Nanobody variants against a DUF995 domain-containing protein from Paracoccaceae

Target sequence: MLIRTLILLALLAAPAPAQPPMSAEAFDAYTRGKTLFYGFDGQPYGVEQYLDGRRVIWSFLDSDCRHGVWYEEAGQICFLYEHRSDPQCWSYFISDGRLTARFENRTDATEIYESEEIGEKMQCFTPEAGS

Starting nanobody, numbered sequentially along the chain: QVQLVETGGGLVQTGGSLRLSCKASGRTSSISSMGWFRQAPGKERDFVAKIWVPVDFPTYADSVKGRFTISRDNASNMVYLLMNNLKPEDTAVYYCAAKRSQSGREYSAEEYDYWGQGTQVTVSS

Predicted structure:
Amino acid sequence: MLIRTLILLALLAAPAPAQPPMSAEAFDAYTRGKTLFYGFDGQPYGVEQYLDGRRVIWSFLDSDCRHGVWYEEAGQICFLYEHRSDPQCWSYFISDGRLTARFENRTDATEIYESEEIGEKMQCFTPEAGS
Amino acid sequence: QVQLVETGGGLVQTGGSLRLSCKASGRTSSISSMGWFRQAPGKERDFVAKIWVPVDFPTYADSVKGRFTISRDNASNMVYLLMNNLKPEDTAVYYCAAKRSQSGREYSAEEYDYWGQGTQVTVSS
Repeated sequence: MLIRTLILLALLAAPAPAQPPMSAEAFDAYTRGKTLFYGFDGQPYGVEQYLDGRRVIWSFLDSDCRHGVWYEEAGQICFLYEHRSDPQCWSYFISDGRLTARFENRTDATEIYESEEIGEKMQCFTPEAGS
Repeated sequence: QVQLVETGGGLVQTGGSLRLSCKASGRTSSISSMGWFRQAPGKERDFVAKIWVPVDFPTYADSVKGRFTISRDNASNMVYLLMNNLKPEDTAVYYCAAKRSQSGREYSAEEYDYWGQGTQVTVSS
């Protein structure tokens, strides 16, 4: 008479670990050579072109373009635009093959996300014409 | 609908300071930027300063750079204009304005969707 003792291991589903922010190397590999559109709160927010040497060009979709650089500091990806001394720092994540980012300069949990490409290219006007 | 209400205008001497406030209420989640325009008698509204939502990126007219500071408090939907080293040519009605869409040139008053009623700033010599 064989007694089969079935030990039922209750698989406690551990909560999924929080995804760590992207490293500088991962962010560079994802963004380099791309022009990415971002949304906020369901609306278009802006567009950023990522160039070699961690250089960027940003527009609020206003035809005015701001040149800058990005760098890593304290595990965050920080952007510093020309004529400014105040960087904007973010934690970046990949979700469903697209970027999301949390703004780190405030604690209000402001988030942006990589949006579907808008059918318009990034446009930059020369400020001499009337800025 | 968005309602904008300005406060903080008044009379000040040359070299003085004022702080303007603008309270936004209503459907503020659709606002892409907020700012200030000013209008002297017989003139069109001129751009003064704006701040981009949500990261609070500021932009200034050349005539006020280094003297004026725009800021925003996200929790209260308040936008502030700190005006230092005021000059008689800063005398105007100051209007708070808000823009919903990310289109057009943002220095032009025609691009702004919502306007306050204005607050008078008078700078005496």

All structures and mutation effects here come from computational prediction, not measurement.

1. Trp52Tyr changes a CDR2 residue that rests against target Phe60 and Asp62. The variant is expected to be a stronger binder and becomes the parent sequence. Tyr52 keeps both contacts, reaches target Arg66 and hydrogen bonds to Asp62. The smaller aromatic ring may fit this partly charged site better, though the new bond need not be the cause.

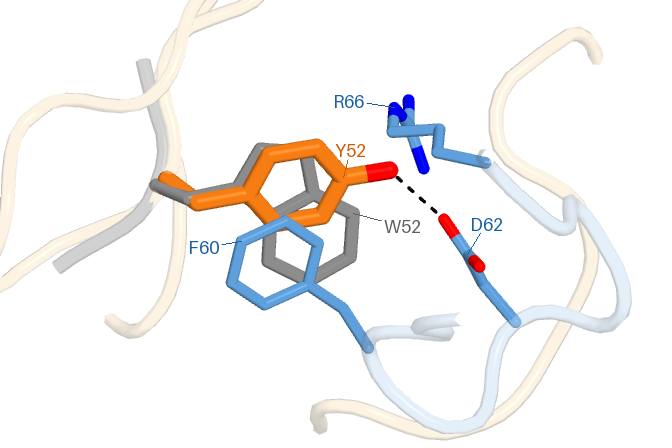
Trp52Tyr, with the old side chain in gray, the new one in orange, and target Phe60, Asp62 and Arg66 in blue. In every panel, a dashed line is a polar contact in that particular model; some don't hold up in repeat predictions, and the text doesn't count them.

2. Tyr52Arg/Phe57Ile replaces two CDR2 rings: Tyr52, beside target Phe60, Asp62 and Arg66, and Phe57, against target Phe60, Arg66, Tyr81, Arg84 and Gln88. A weaker binder is expected, so the parent sequence stays. Arg52 hydrogen bonds to the target backbone at Tyr45 and Phe60 but leaves Asp62 and Arg66, while Ile57 retains only Phe60 and Gln88. Lost aromatic packing at either position could be responsible.

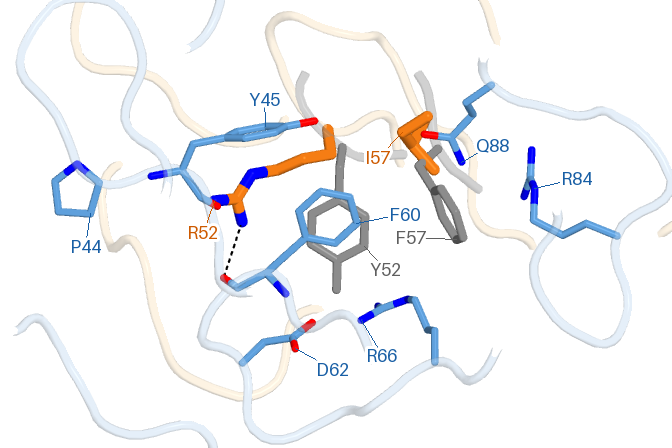
Tyr52Arg/Phe57Ile among target Tyr45, Phe60, Asp62, Arg66, Arg84 and Gln88.

3. Arg105Phe alters a CDR3 residue that lies against target Phe125. Predicted binding is about the same, and the mutation is not kept. Phe105 finds no stable partner, which suggests that the original contact contributes little.

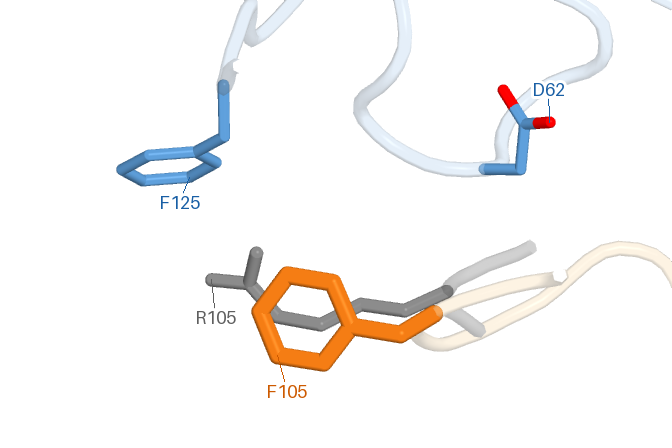
Arg105Phe with target Asp62 and Phe125.

4. Pro54Asn replaces a CDR2 proline that nestles against target Phe40, Tyr45 and Thr110 and hydrogen bonds through its backbone to target Arg106. This variant is expected to be a much weaker binder and is dropped. It cannot be placed reliably on the target. A flexible, polar residue probably supplies neither proline's loop constraint nor its nonpolar surface.

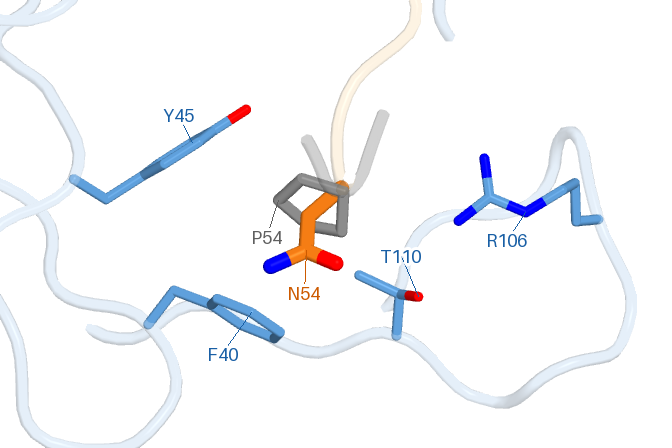
Pro54Asn laid onto the parent's pose, with target Phe40, Tyr45, Arg106 and Thr110.

5. Gly104Phe/Glu106Tyr changes CDR3. Gly104 only grazes target Leu61, Asp62 and Ser63, while Glu106 forms a salt bridge with target Arg66 but sits near the like charges of Asp62 and Asp64. The pair is expected to make a much stronger binder, and both mutations enter the parent sequence. The pose shifts, setting Phe104 against target Phe37, Tyr38, Pro44, Leu61, Ser115 and Glu117. Tyr106 just brushes target Gln123, which binder Tyr107 now contacts, and the backbones of binder Val55 and Pro58 gain hydrogen bonds to target Arg106 and Arg84, respectively. Covering a largely hydrophobic patch and relieving charge repulsion may both help, but this variant cannot separate them.

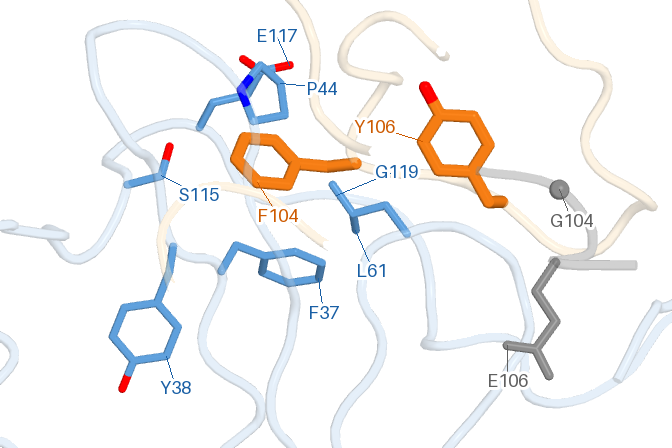
Gly104Phe/Glu106Tyr, with the old binder laid onto the new pose, near target Phe37, Tyr38, Pro44, Leu61, Ser115 and Glu117.

6. Ser29Met lengthens a CDR1 residue that scarcely reaches target Asp41. The variant is expected to bind about as well as the parent sequence, which is retained. Met29 makes the same marginal contact, consistent with a position at the edge of the interface.

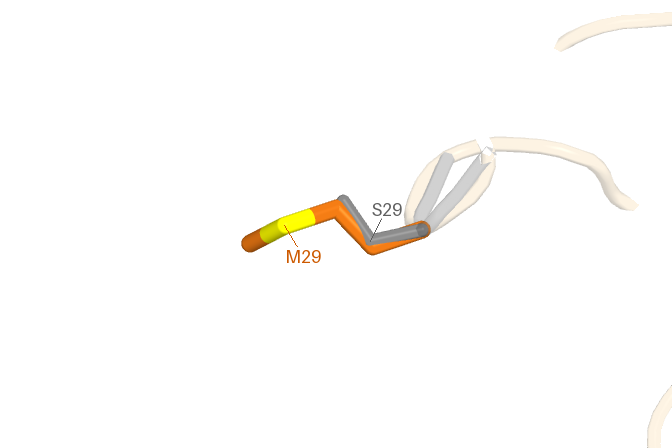
Ser29Met, with no target residue close enough to be drawn.

7. Ser103Met enlarges a CDR3 residue in light contact with target Pro44 and Leu61. The prediction is a weaker binder, and serine stays. Met103 skims target Gly42, Gln43 and Pro44, while binder Phe104 loses target Phe37 and Tyr38, and binder Val55 loses its bond to target Arg106. The added bulk seems to unseat the neighboring ring.

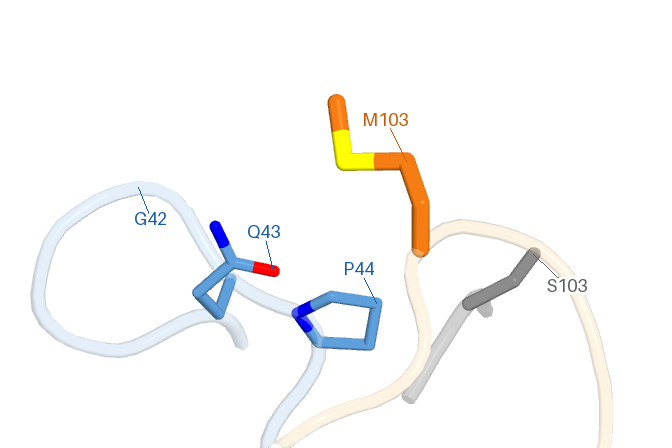
Ser103Met, with the old binder laid onto the new pose, beside target Gly42, Gln43 and Pro44.

8. Phe104Asn/Glu110Asn replaces the ring on the target patch around Phe37, Tyr38 and Leu61, along with a CDR3 glutamate that grazes target Asp62. Expected to be a weaker binder, the variant is set aside. Neither asparagine holds a lasting contact, although binder Tyr107 picks up target Met122. Loss of the ring is the likelier cause, but its effect is not isolated here.

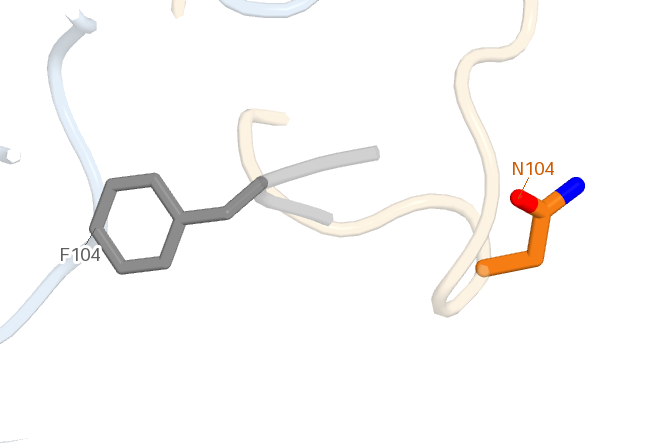
Phe104Asn, with the old binder laid onto the new pose and no target residue near enough to draw.

9. Pro58Thr/Phe104Gly changes a CDR2 proline that leans on target Arg84 and bonds to it through the backbone, and returns position 104, on the target's Phe37 patch, to glycine. A much weaker binder is expected, and neither mutation is kept. The pose shifts: the Thr58 backbone bonds to target Arg66 instead, and Gly104 only skims target Leu61, Asp62 and Ser63. Binder Tyr106, now against target Asp64, is apparently not enough to preserve the earlier gain in this setting.

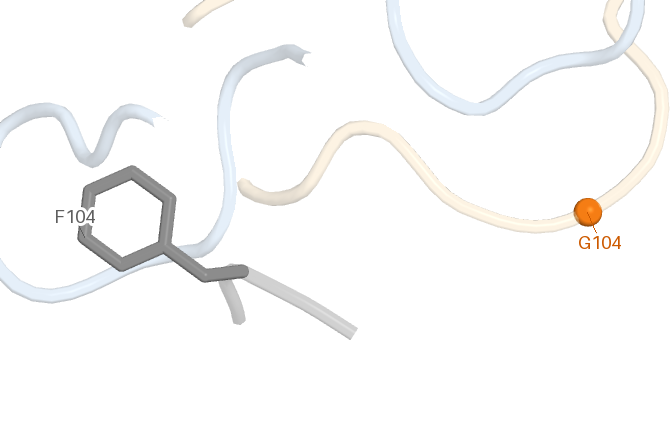
Phe104Gly, with the old binder laid onto the new pose and no target residue within drawing range.

10. Phe104Arg alone puts a charged side chain where the ring meets target Phe37, Tyr38, Pro44, Leu61, Ser115 and Glu117. The variant is expected to be a weaker binder and is discarded. Arg104 settles on no partner, not even the acidic target Glu117. This single mutation suggests that the patch favors nonpolar packing over length or positive charge.

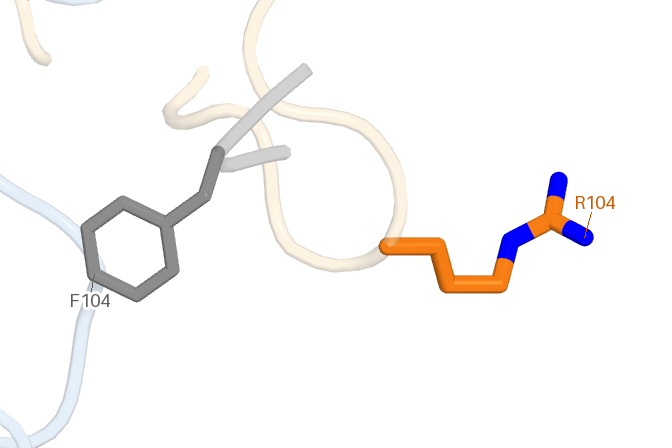
Phe104Arg, with the old binder laid onto the new pose and no target residue close enough to show.

11. Pro54Ile places a branched hydrophobic residue where proline meets target Phe40, Tyr45 and Thr110. Binding is predicted to be weaker, so proline remains. Ile54 keeps both aromatic contacts and the backbone bond to target Arg106 but loses Thr110, and binder Val55 loses its own bond to Arg106. Hydrophobicity seems to replace only part of what proline offers, with ring shape or rigidity supplying the rest.

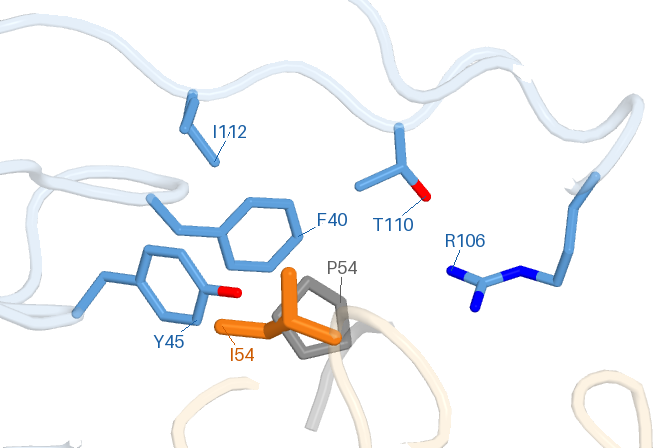
Pro54Ile with target Phe40, Tyr45, Arg106, Thr110 and Ile112.

12. Tyr52Leu/Pro54Tyr changes the tyrosine that touches target Phe60 and now hydrogen bonds to both Asp62 and Arg66, together with the proline against target Phe40, Tyr45 and Thr110. The result is expected to be a much weaker binder and is not carried forward. No dependable pose emerges. Tyrosine may crowd the proline site, or leucine may stand in poorly for a flat ring.

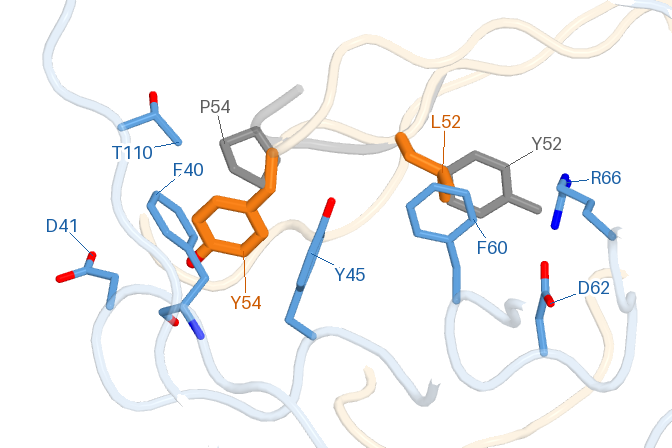
Tyr52Leu/Pro54Tyr laid onto the parent's pose, with target Phe40, Tyr45, Phe60, Asp62, Arg66 and Thr110.

13. Tyr52His exchanges the ring beside target Phe60, Asp62 and Arg66 for a smaller one. The variant is expected to be a comparable binder, and the parent sequence stands. His52 touches only Phe60 and makes neither hydrogen bond. A modestly sized aromatic ring on Phe60 may therefore matter more than those bonds.

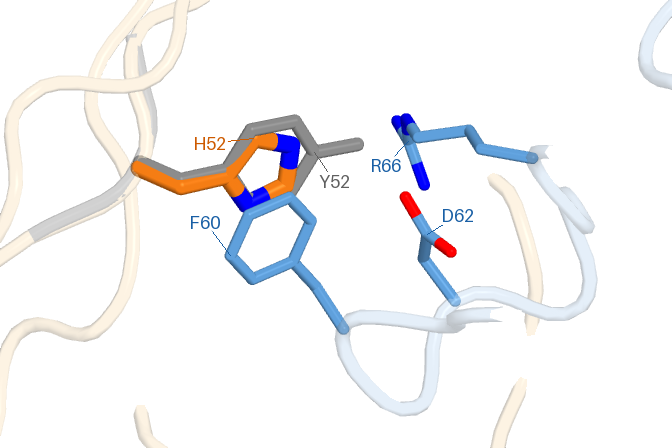
Tyr52His with target Phe60, Asp62 and Arg66.

14. Pro58Asn replaces the proline that both rests on target Arg84 and makes a backbone hydrogen bond to it. A stronger binder is expected, and this becomes the parent sequence. Asn58 keeps only the hydrogen bond. Binder Lys50 loses a salt bridge to target Asp62, and binder Val55 and Thr59 lose bonds to target Arg106 and Arg66, respectively. The contacts do not explain the gain.

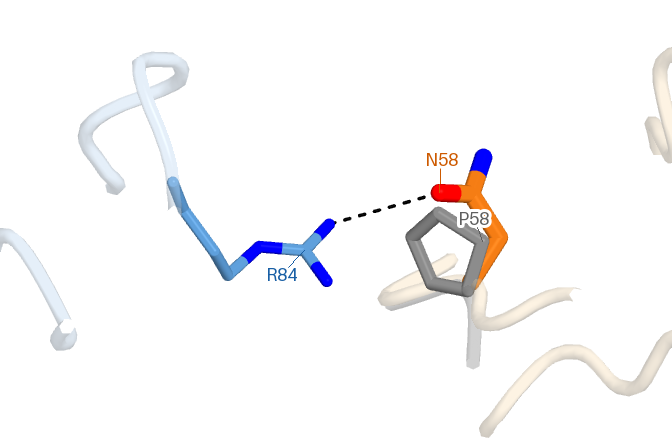
Pro58Asn beside target Arg84.

15. Ser101Thr adds a methyl group to a CDR3 residue that hydrogen bonds to the backbone of target Pro44. Expected binding is essentially unchanged, so serine is retained. Thr101 touches and bonds to target Gln43 instead, apparently an even trade.

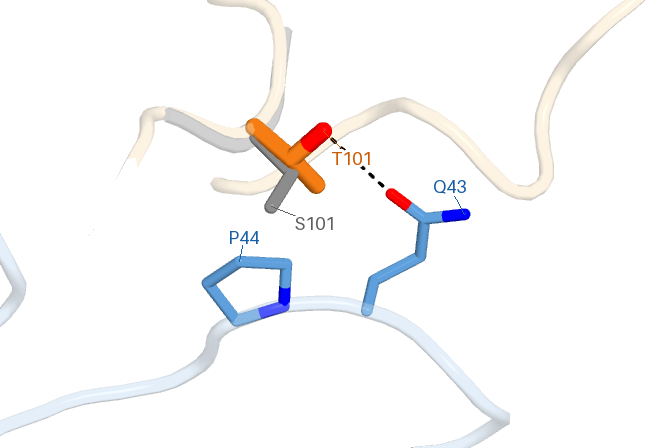
Ser101Thr with target Gln43 and Pro44.

16. Lys50Asn/Ser103Tyr changes a CDR2 lysine near the like charge of target Arg66 and the serine that brushes target Pro44 and Leu61. This variant is expected to be a much weaker binder and is dropped. Its placement is too uncertain to assign contacts. Bulk at binder position 103 may again disturb the loop, though removing the lysine could also contribute.

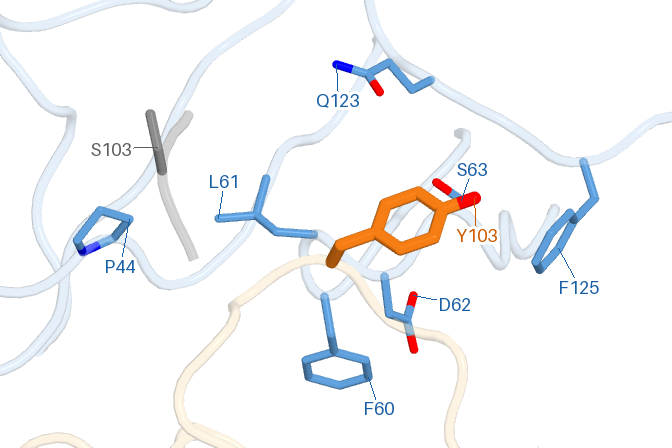
Ser103Tyr laid onto the parent's pose, with target Pro44, Phe60, Leu61, Asp62, Ser63, Gln123 and Phe125.

17. Tyr107Phe removes the hydroxyl from a CDR3 residue that lies against target Leu61, Asp62, Ser63 and Gln123 and bonds to the Gln123 backbone. Neither a stronger nor a weaker binder is expected, and tyrosine stays. Phe107 keeps only its packing against Gln123, while binder Lys50 regains its salt bridge to target Asp62. The lost contacts may be minor, or offset by that bridge.

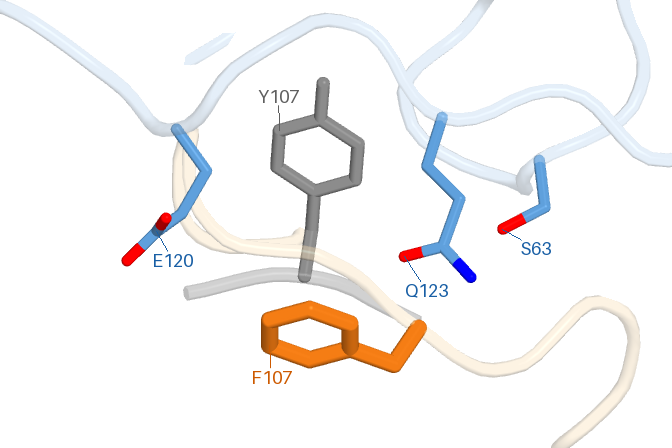
Tyr107Phe, with the old binder laid onto the new pose, near target Ser63, Glu120 and Gln123.

The best design overall is variant 14, carrying Trp52Tyr/Pro58Asn/Gly104Phe/Glu106Tyr. It has a confidently modelled interface and is expected to be a much stronger binder than the starting nanobody.

Final sequence: QVQLVETGGGLVQTGGSLRLSCKASGRTSSISSMGWFRQAPGKERDFVAKIYVPVDFNTYADSVKGRFTISRDNASNMVYLLMNNLKPEDTAVYYCAAKRSQSFRYYSAEEYDYWGQGTQVTVSS

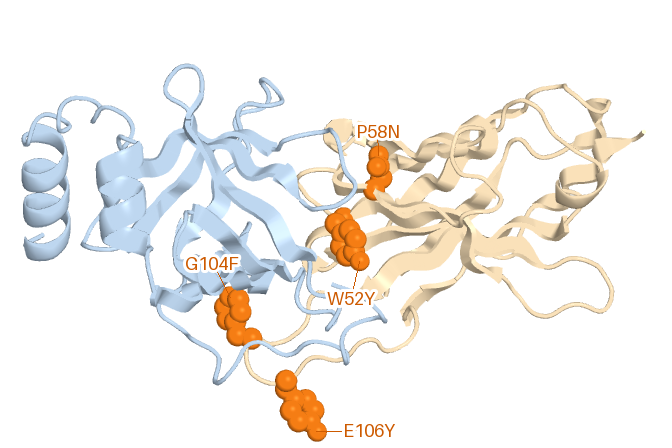
The final complex, with the target in pale blue, the binder in pale orange and side chains that differ from the start as orange spheres.

The predictions favor a binder that covers this target's aromatic surfaces with both CDR2 and CDR3. In CDR2, that means tyrosine or histidine at 52 against target Phe60, proline at 54 against target Phe40 and Tyr45, and, for unclear reasons, asparagine over proline at 58. Binder Val55 and Phe57 add nonpolar packing and Asp56 pairs with target Arg106, though none is tested alone. In CDR3, the predictions favor phenylalanine at 104 on the target's Phe37, Tyr38, Pro44 and Leu61 patch, with a small residue at 103. Binder Tyr106 accompanies that gain, but its own share is unknown.

The single mutations tried at binder positions 29, 101, 105 and 107 make little predicted difference. The changes to avoid, according to the predictions, are replacing Pro54, enlarging Ser103, exchanging Phe104 for a polar, charged or absent side chain, and removing the rings at 52 and 57 together.